User: A phenylalanine sits amid leucines, a valine and flanking loops on my target, a response regulator transcription factor from Actinomycetota. What does this site want from a minibinder?

Target: MSNRPHAPVRVLIVDDHRIFVEGLTAVLGRDERFDVVGAASSGRDAVALVRETAADVVLMDMSMPVLDGVAATRRLLESQPGLRIVALSGHTDRLSQKAALEAGAAEFVSKSAELEVLVATILAVCARREPAAG

Starting binder: SEEEKRRRRQFYINLLRALQRSEARDIRQIAETKARIAAGEDLEANKRRLATLQNYLEGSRALQRYVVQVMKREQ

Model: All structures and effects discussed here are a model's predictions, plausible but untested. That phenylalanine is the target's Phe20. The binder's second helix runs across it and reaches the surrounding loops, while the first lies along the target's helix from Ile19 to Arg30. Each design is compared with the baseline, the best so far.

User: What does Gly59→Trp/Val67→Tyr do in the second helix?

Model: It is predicted to bind far more weakly. Gly59 only grazes target Phe20 and Lys111, as Val67 does target Val27. There may be no room for large rings, but the design has no reliable pose to show this.

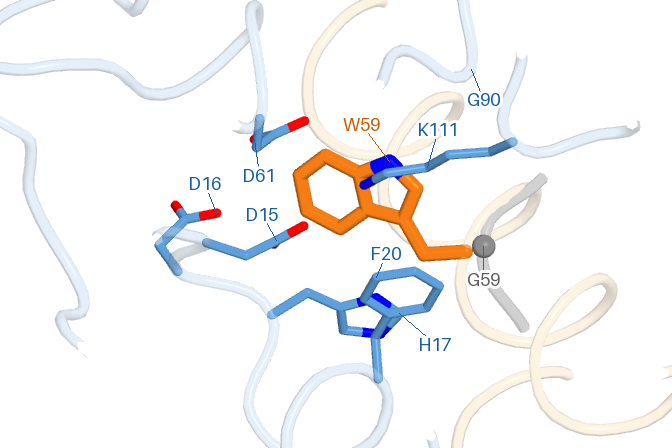
Gly59→Trp laid onto the baseline pose, with the old residue gray, the new one orange and target residues, including Phe20 and Lys111, blue. Dashes in these pictures mark polar contacts in a single prediction; the discussion ignores those that don't recur across predictions.

User: And Ser22→Ala/Glu58→Tyr/Tyr66→Met, across both helices?

Model: Predicted binding is much weaker. Position 22 stays marginal, and 58 still meets target Gly90. Met66 keeps target Val27 and Leu115 but loses tyrosine's contacts with Leu24 and Glu114 and its hydrogen bond to the Ala113 backbone. That makes it the likeliest cause, though it is not isolated.

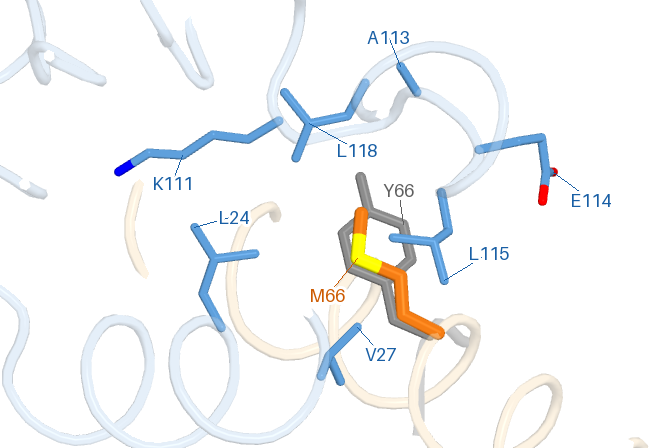
Tyr66→Met beside target Leu24, Val27, Ala113 and Leu115.

User: How about Ala51→Asp/Arg65→His in the second helix?

Model: This is predicted to diminish binding greatly. Position 51 keeps its backbone hydrogen bond to target His91, but the shorter histidine loses arginine's bonds to the target backbone at Ser112 and Ala113. Either that loss or the new negative charge could be responsible.

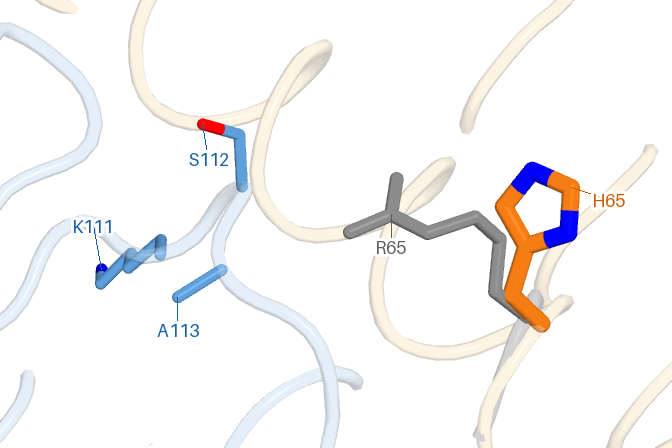
Arg65→His near target Lys111, Ser112 and Ala113.

User: What about Arg65→Leu/Gln69→Leu, one turn apart?

Model: Predicted binding is far weaker, so the starting design remains the baseline. No dependable pose emerges, but leucines cannot supply Arg65's hydrogen bonds to the target backbone or Gln69's to target Glu116.

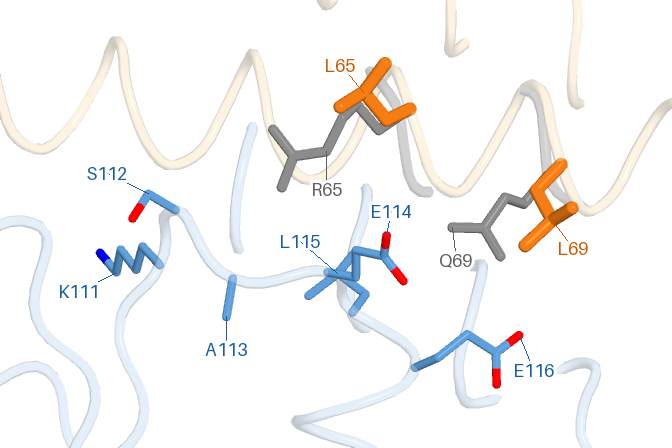
Arg65→Leu/Gln69→Leu along the target stretch from Lys111 to Glu116.

User: And Leu15→Met/Glu58→Met, one in each helix?

Model: This design is predicted to bind more tightly and becomes the baseline. Met15 keeps leucine's contacts with target Ile19 and Gly23 and also reaches Glu22. Met58 rests against target Gly90 as glutamate does, without the charge. Either swap could account for the gain.

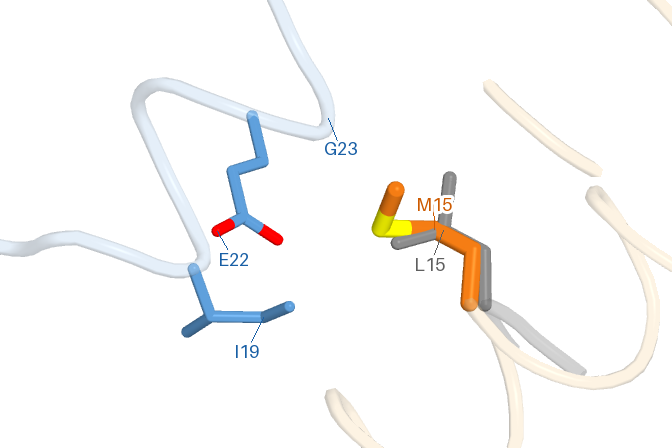
Leu15→Met beside target Ile19, Glu22 and Gly23.

User: What comes of Leu57→Ala/Ala62→Phe in the second helix?

Model: The pair is predicted to boost binding, and both swaps carry forward. Position 57 has no lasting target contact either way. Ala62 merely brushes target Lys111, whereas Phe62 lies against Phe20, Lys111, Ala113, Glu114, Leu115 and Leu118. The ring probably fills unused, partly hydrophobic space, although a few contacts elsewhere rearrange too.

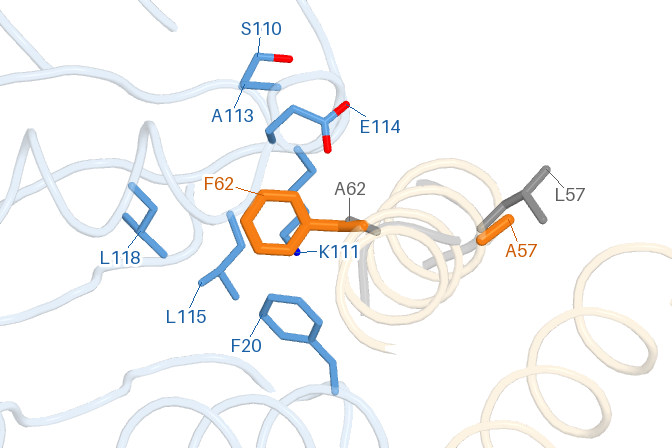
Leu57→Ala/Ala62→Phe with target Phe20, Lys111, Leu115 and Leu118.

User: How does Met15→Phe/Phe62→Ala fare?

Model: It is predicted to bind much more weakly. Position 15 trades target Val27, its partner in this baseline, for Ile19, Glu22 and Gly23. Alanine at 62 gives up the ring's whole cluster of contacts, which fits the idea that filling this space matters, though Phe15 may share the blame.

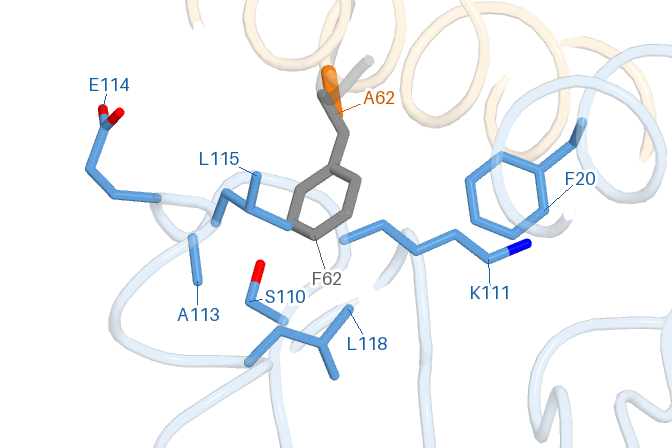
Phe62→Ala with target Phe20, Lys111, Leu115 and Leu118.

User: And Tyr12→Leu/Leu63→Ala/Tyr66→Trp, spanning both helices?

Model: Predicted binding is stronger, making this the baseline, and the binder shifts on the target. Where Tyr66 touches target Val27 and Leu115, Trp66 adds Phe20, Leu24, Lys111 and Leu118, plus a hydrogen bond to the Ala113 backbone. Tryptophan's broad ring and NH donor suit a greasy patch edged by backbone.

Ala63 keeps target Phe20 but releases Gly23 and Leu24, perhaps making room. Leu12 settles against target Arg30, which Tyr12 hardly reaches. The three contributions cannot be separated.

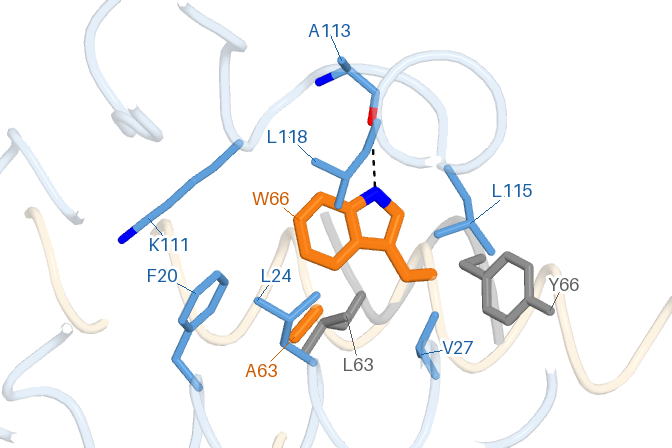
Leu63→Ala/Tyr66→Trp among target Phe20, Leu24, Val27, Ala113 and Leu118.

User: What does Gly59→Leu/Ala63→Leu/Gln69→Val do in the second helix?

Model: It is predicted to diminish binding sharply, and its placement is uncertain. Gly59 and Ala63 both lie near target Phe20, so leucines may crowd it. Valine also cannot make Gln69's hydrogen bonds, now to target Glu114 and the Leu115 backbone.

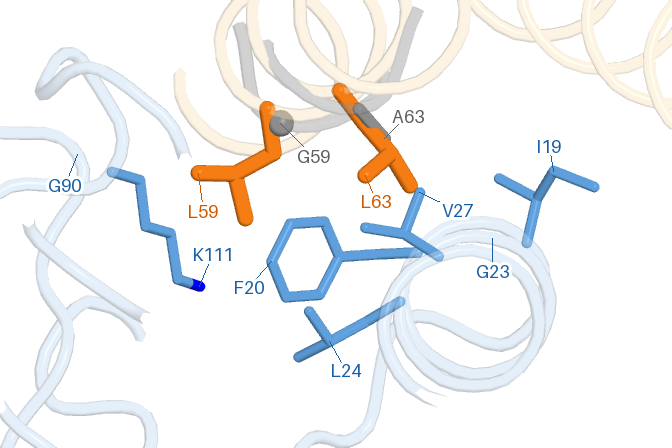
Gly59→Leu/Ala63→Leu near target Phe20, Gly23, Leu24 and Lys111.

User: And Phe11→His/Arg65→Thr, one per helix?

Model: Predicted binding is about the same, and the baseline stays. Histidine takes over phenylalanine's contact with target Ala26. Threonine loses Arg65's salt bridge to target Glu114, suggesting that this charge pair adds little in the shifted pose.

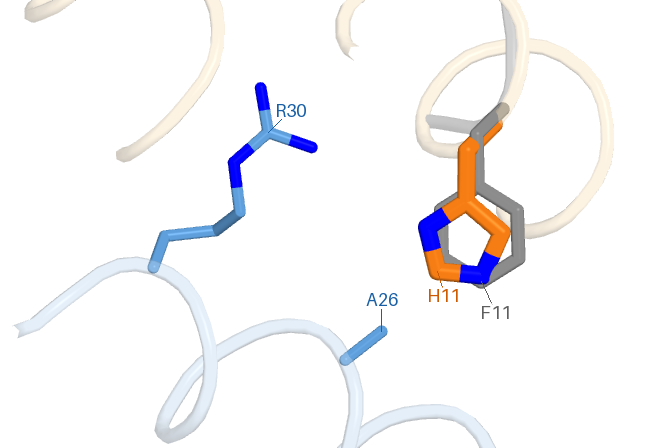
Phe11→His beside target Ala26 and Arg30.

User: What about Tyr56→Gly/Arg65→Ile in the second helix?

Model: That design is predicted to bind far more weakly. Tyr56 hydrogen-bonds to target Asp16 and rests on Asp16, His17 and Met64; glycine only skims His17, and binder Thr52 and Asn55 lose target Met64 too. Ile65 drops the salt bridge, but so does the tolerated threonine, which points to position 56. Glycine may also loosen the helix.

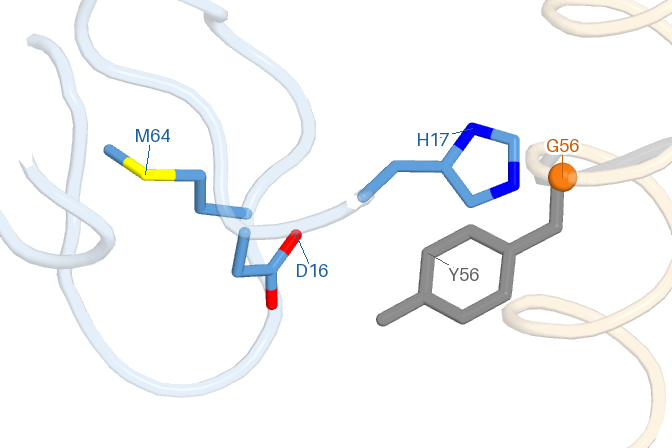
Tyr56→Gly beside target Asp16, His17 and Met64.

User: How does Met15→Leu/Leu19→Ala/Phe62→Tyr compare?

Model: Predicted binding is weaker. Met15 now spans target Ile19, Glu22, Gly23 and Ala26, while leucine keeps only Glu22. Shortening binder Leu19, also in the first helix, nearly removes its contact with target Ile19. Either ring at 62 meets target Lys111 and Ser112, so thinner packing along the first helix is a plausible cause.

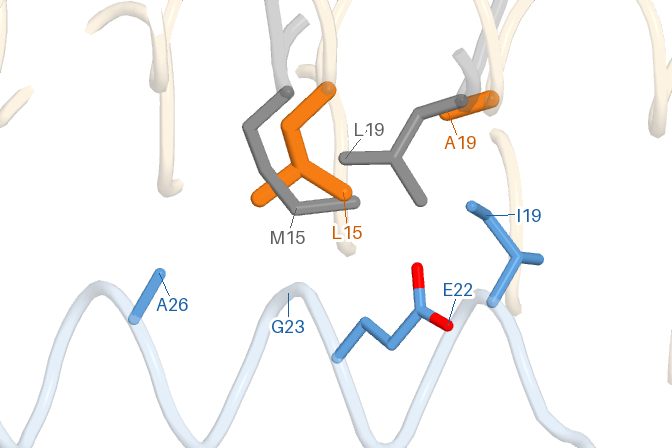
Met15→Leu/Leu19→Ala against target Ile19, Glu22, Gly23 and Ala26.

User: And Arg8→Gln/Leu12→Gln/Met15→Tyr, all in the first helix?

Model: Together they are predicted to diminish binding greatly. Gln8 still touches target Arg30 and removes a like-charge pairing, but loses a backbone hydrogen bond. Gln12 largely lets go of Arg30, and Tyr15 keeps target Glu22 and Ala26 without Ile19 or Gly23. These residues seem to fit less snugly, though none can be singled out.

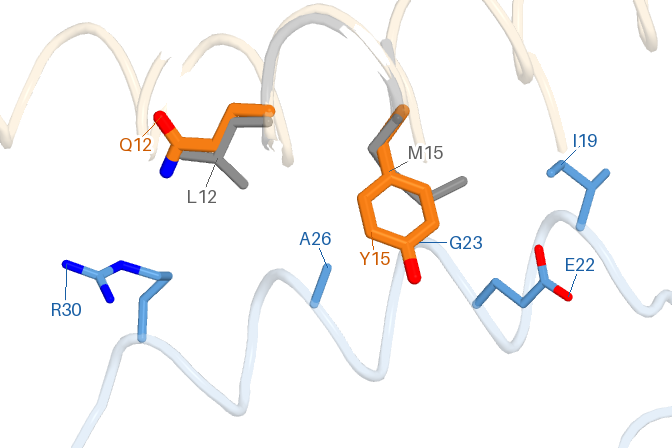
Leu12→Gln/Met15→Tyr with target Ile19, Glu22, Ala26 and Arg30.

User: What happens with Trp66→Ile/Gln69→His?

Model: Predicted binding is much weaker, with no trustworthy pose to inspect. Isoleucine is probably too short to cover tryptophan's patch, and its side chain cannot hydrogen-bond to target Ala113. Histidine may also miss Gln69's bonds to target Glu114 and Leu115.

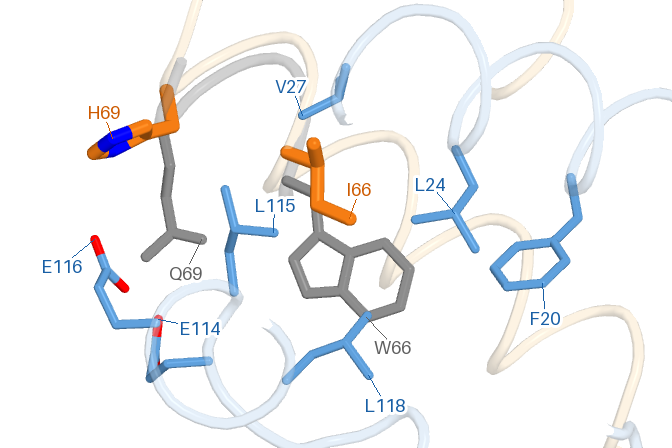
Trp66→Ile/Gln69→His near target Phe20, Leu24, Glu114 and Leu115.

User: And Leu12→Ile/Trp66→Phe?

Model: This is predicted to bind far more weakly. Ile12 still meets target Arg30. Phe66 retains target Leu24, Val27, Leu115 and Leu118 and adds Glu114, but loses Phe20, Lys111 and the Ala113 hydrogen bond. Binder Phe62 picks up some nearby contacts, apparently too little to make up for tryptophan's size and donor.

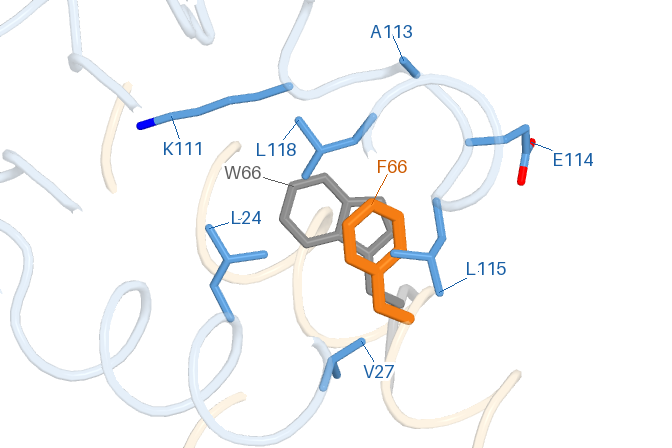
Trp66→Phe among target Leu24, Val27, Ala113 and Leu115.

User: What does Phe11→Glu/Met15→Leu do?

Model: It leaves predicted binding essentially unchanged, so the baseline holds. Glu11 loses target Ala26, and Leu15 keeps target Glu22 and Gly23 without Ile19 or Ala26. Neither Phe11 nor Met15 looks essential, so the earlier loss with Met15→Leu may owe more to its companions, Leu19→Ala/Phe62→Tyr.

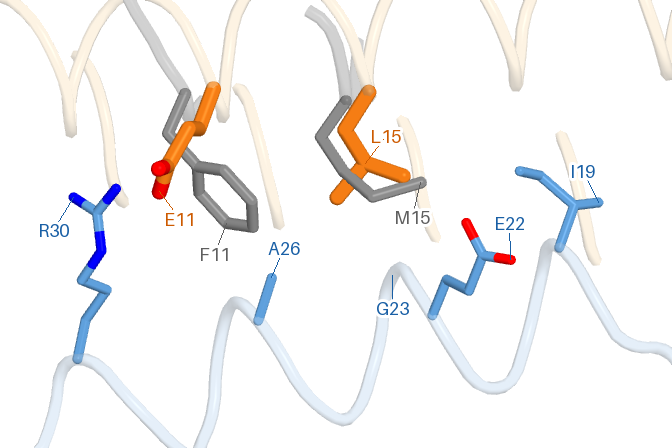
Phe11→Glu/Met15→Leu with target Ile19, Glu22, Gly23 and Ala26.

User: How about Ser22→Ala/Tyr56→Met?

Model: The pair is predicted to bind more weakly. Binder position 22 touches target Ile19 either way. Met56 keeps target His17 but loses Met64 and Asp16, including the hydrogen bond, which suggests that a flexible nonpolar chain only partly replaces tyrosine's ring and hydroxyl.

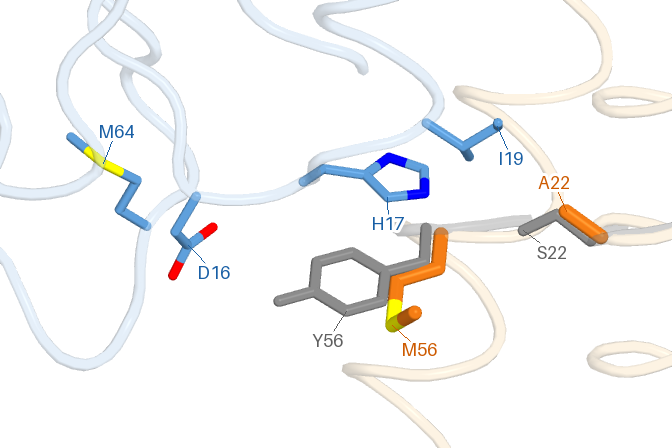
Ser22→Ala/Tyr56→Met beside target Asp16, His17, Ile19 and Met64.

User: Which design is best overall?

Model: It is the baseline carrying Tyr12→Leu/Leu15→Met/Leu57→Ala/Glu58→Met/Ala62→Phe/Leu63→Ala/Tyr66→Trp. It is predicted to bind far more tightly than the start, with a confidently modelled interface.

Final binder: SEEEKRRRRQFLINMLRALQRSEARDIRQIAETKARIAAGEDLEANKRRLATLQNYAMGSRFAQRWVVQVMKREQ

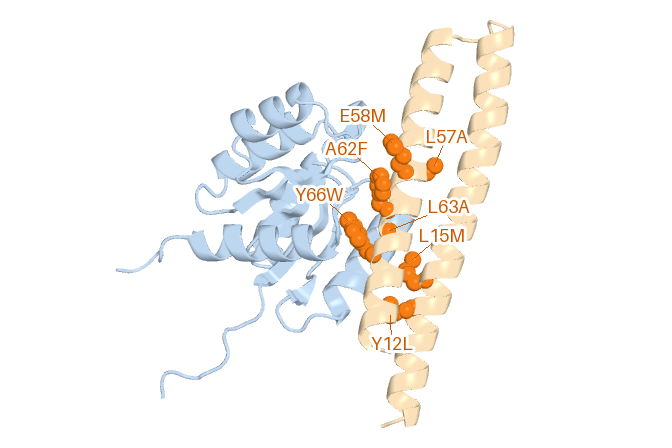
The final complex, with the target pale blue, the binder pale orange and side chains that differ from the start as orange spheres.

User: So what does this target want from a binder?

Model: The predictions favor aromatic side chains on the binder's second helix, although each position's role is inferred from combined swaps. Trp66 covers the hydrophobic patch around target Phe20, Leu24 and Leu115 while bonding to the Ala113 backbone. Binder Phe62 lies against the target's Lys111 loop, and binder Tyr56 offers a ring and hydroxyl to target Asp16, His17 and Met64. Alongside them, the favored binder keeps small residues at 59 and 63 and a hydrogen-bonding glutamine at 69.

On the first helix, the predictions favor medium-sized hydrophobic residues: leucine at 12 against target Arg30, methionine or leucine at 15, and leucine at 19 against target Ile19. Binder position 11 appears tolerant, as does 65 in the final pose, although designs replacing Arg65 fare badly in the starting one. The changes to avoid are bulk at 59, smaller side chains at 56, 62 or 66, and trading the packing at 12 and 15 for more polar residues.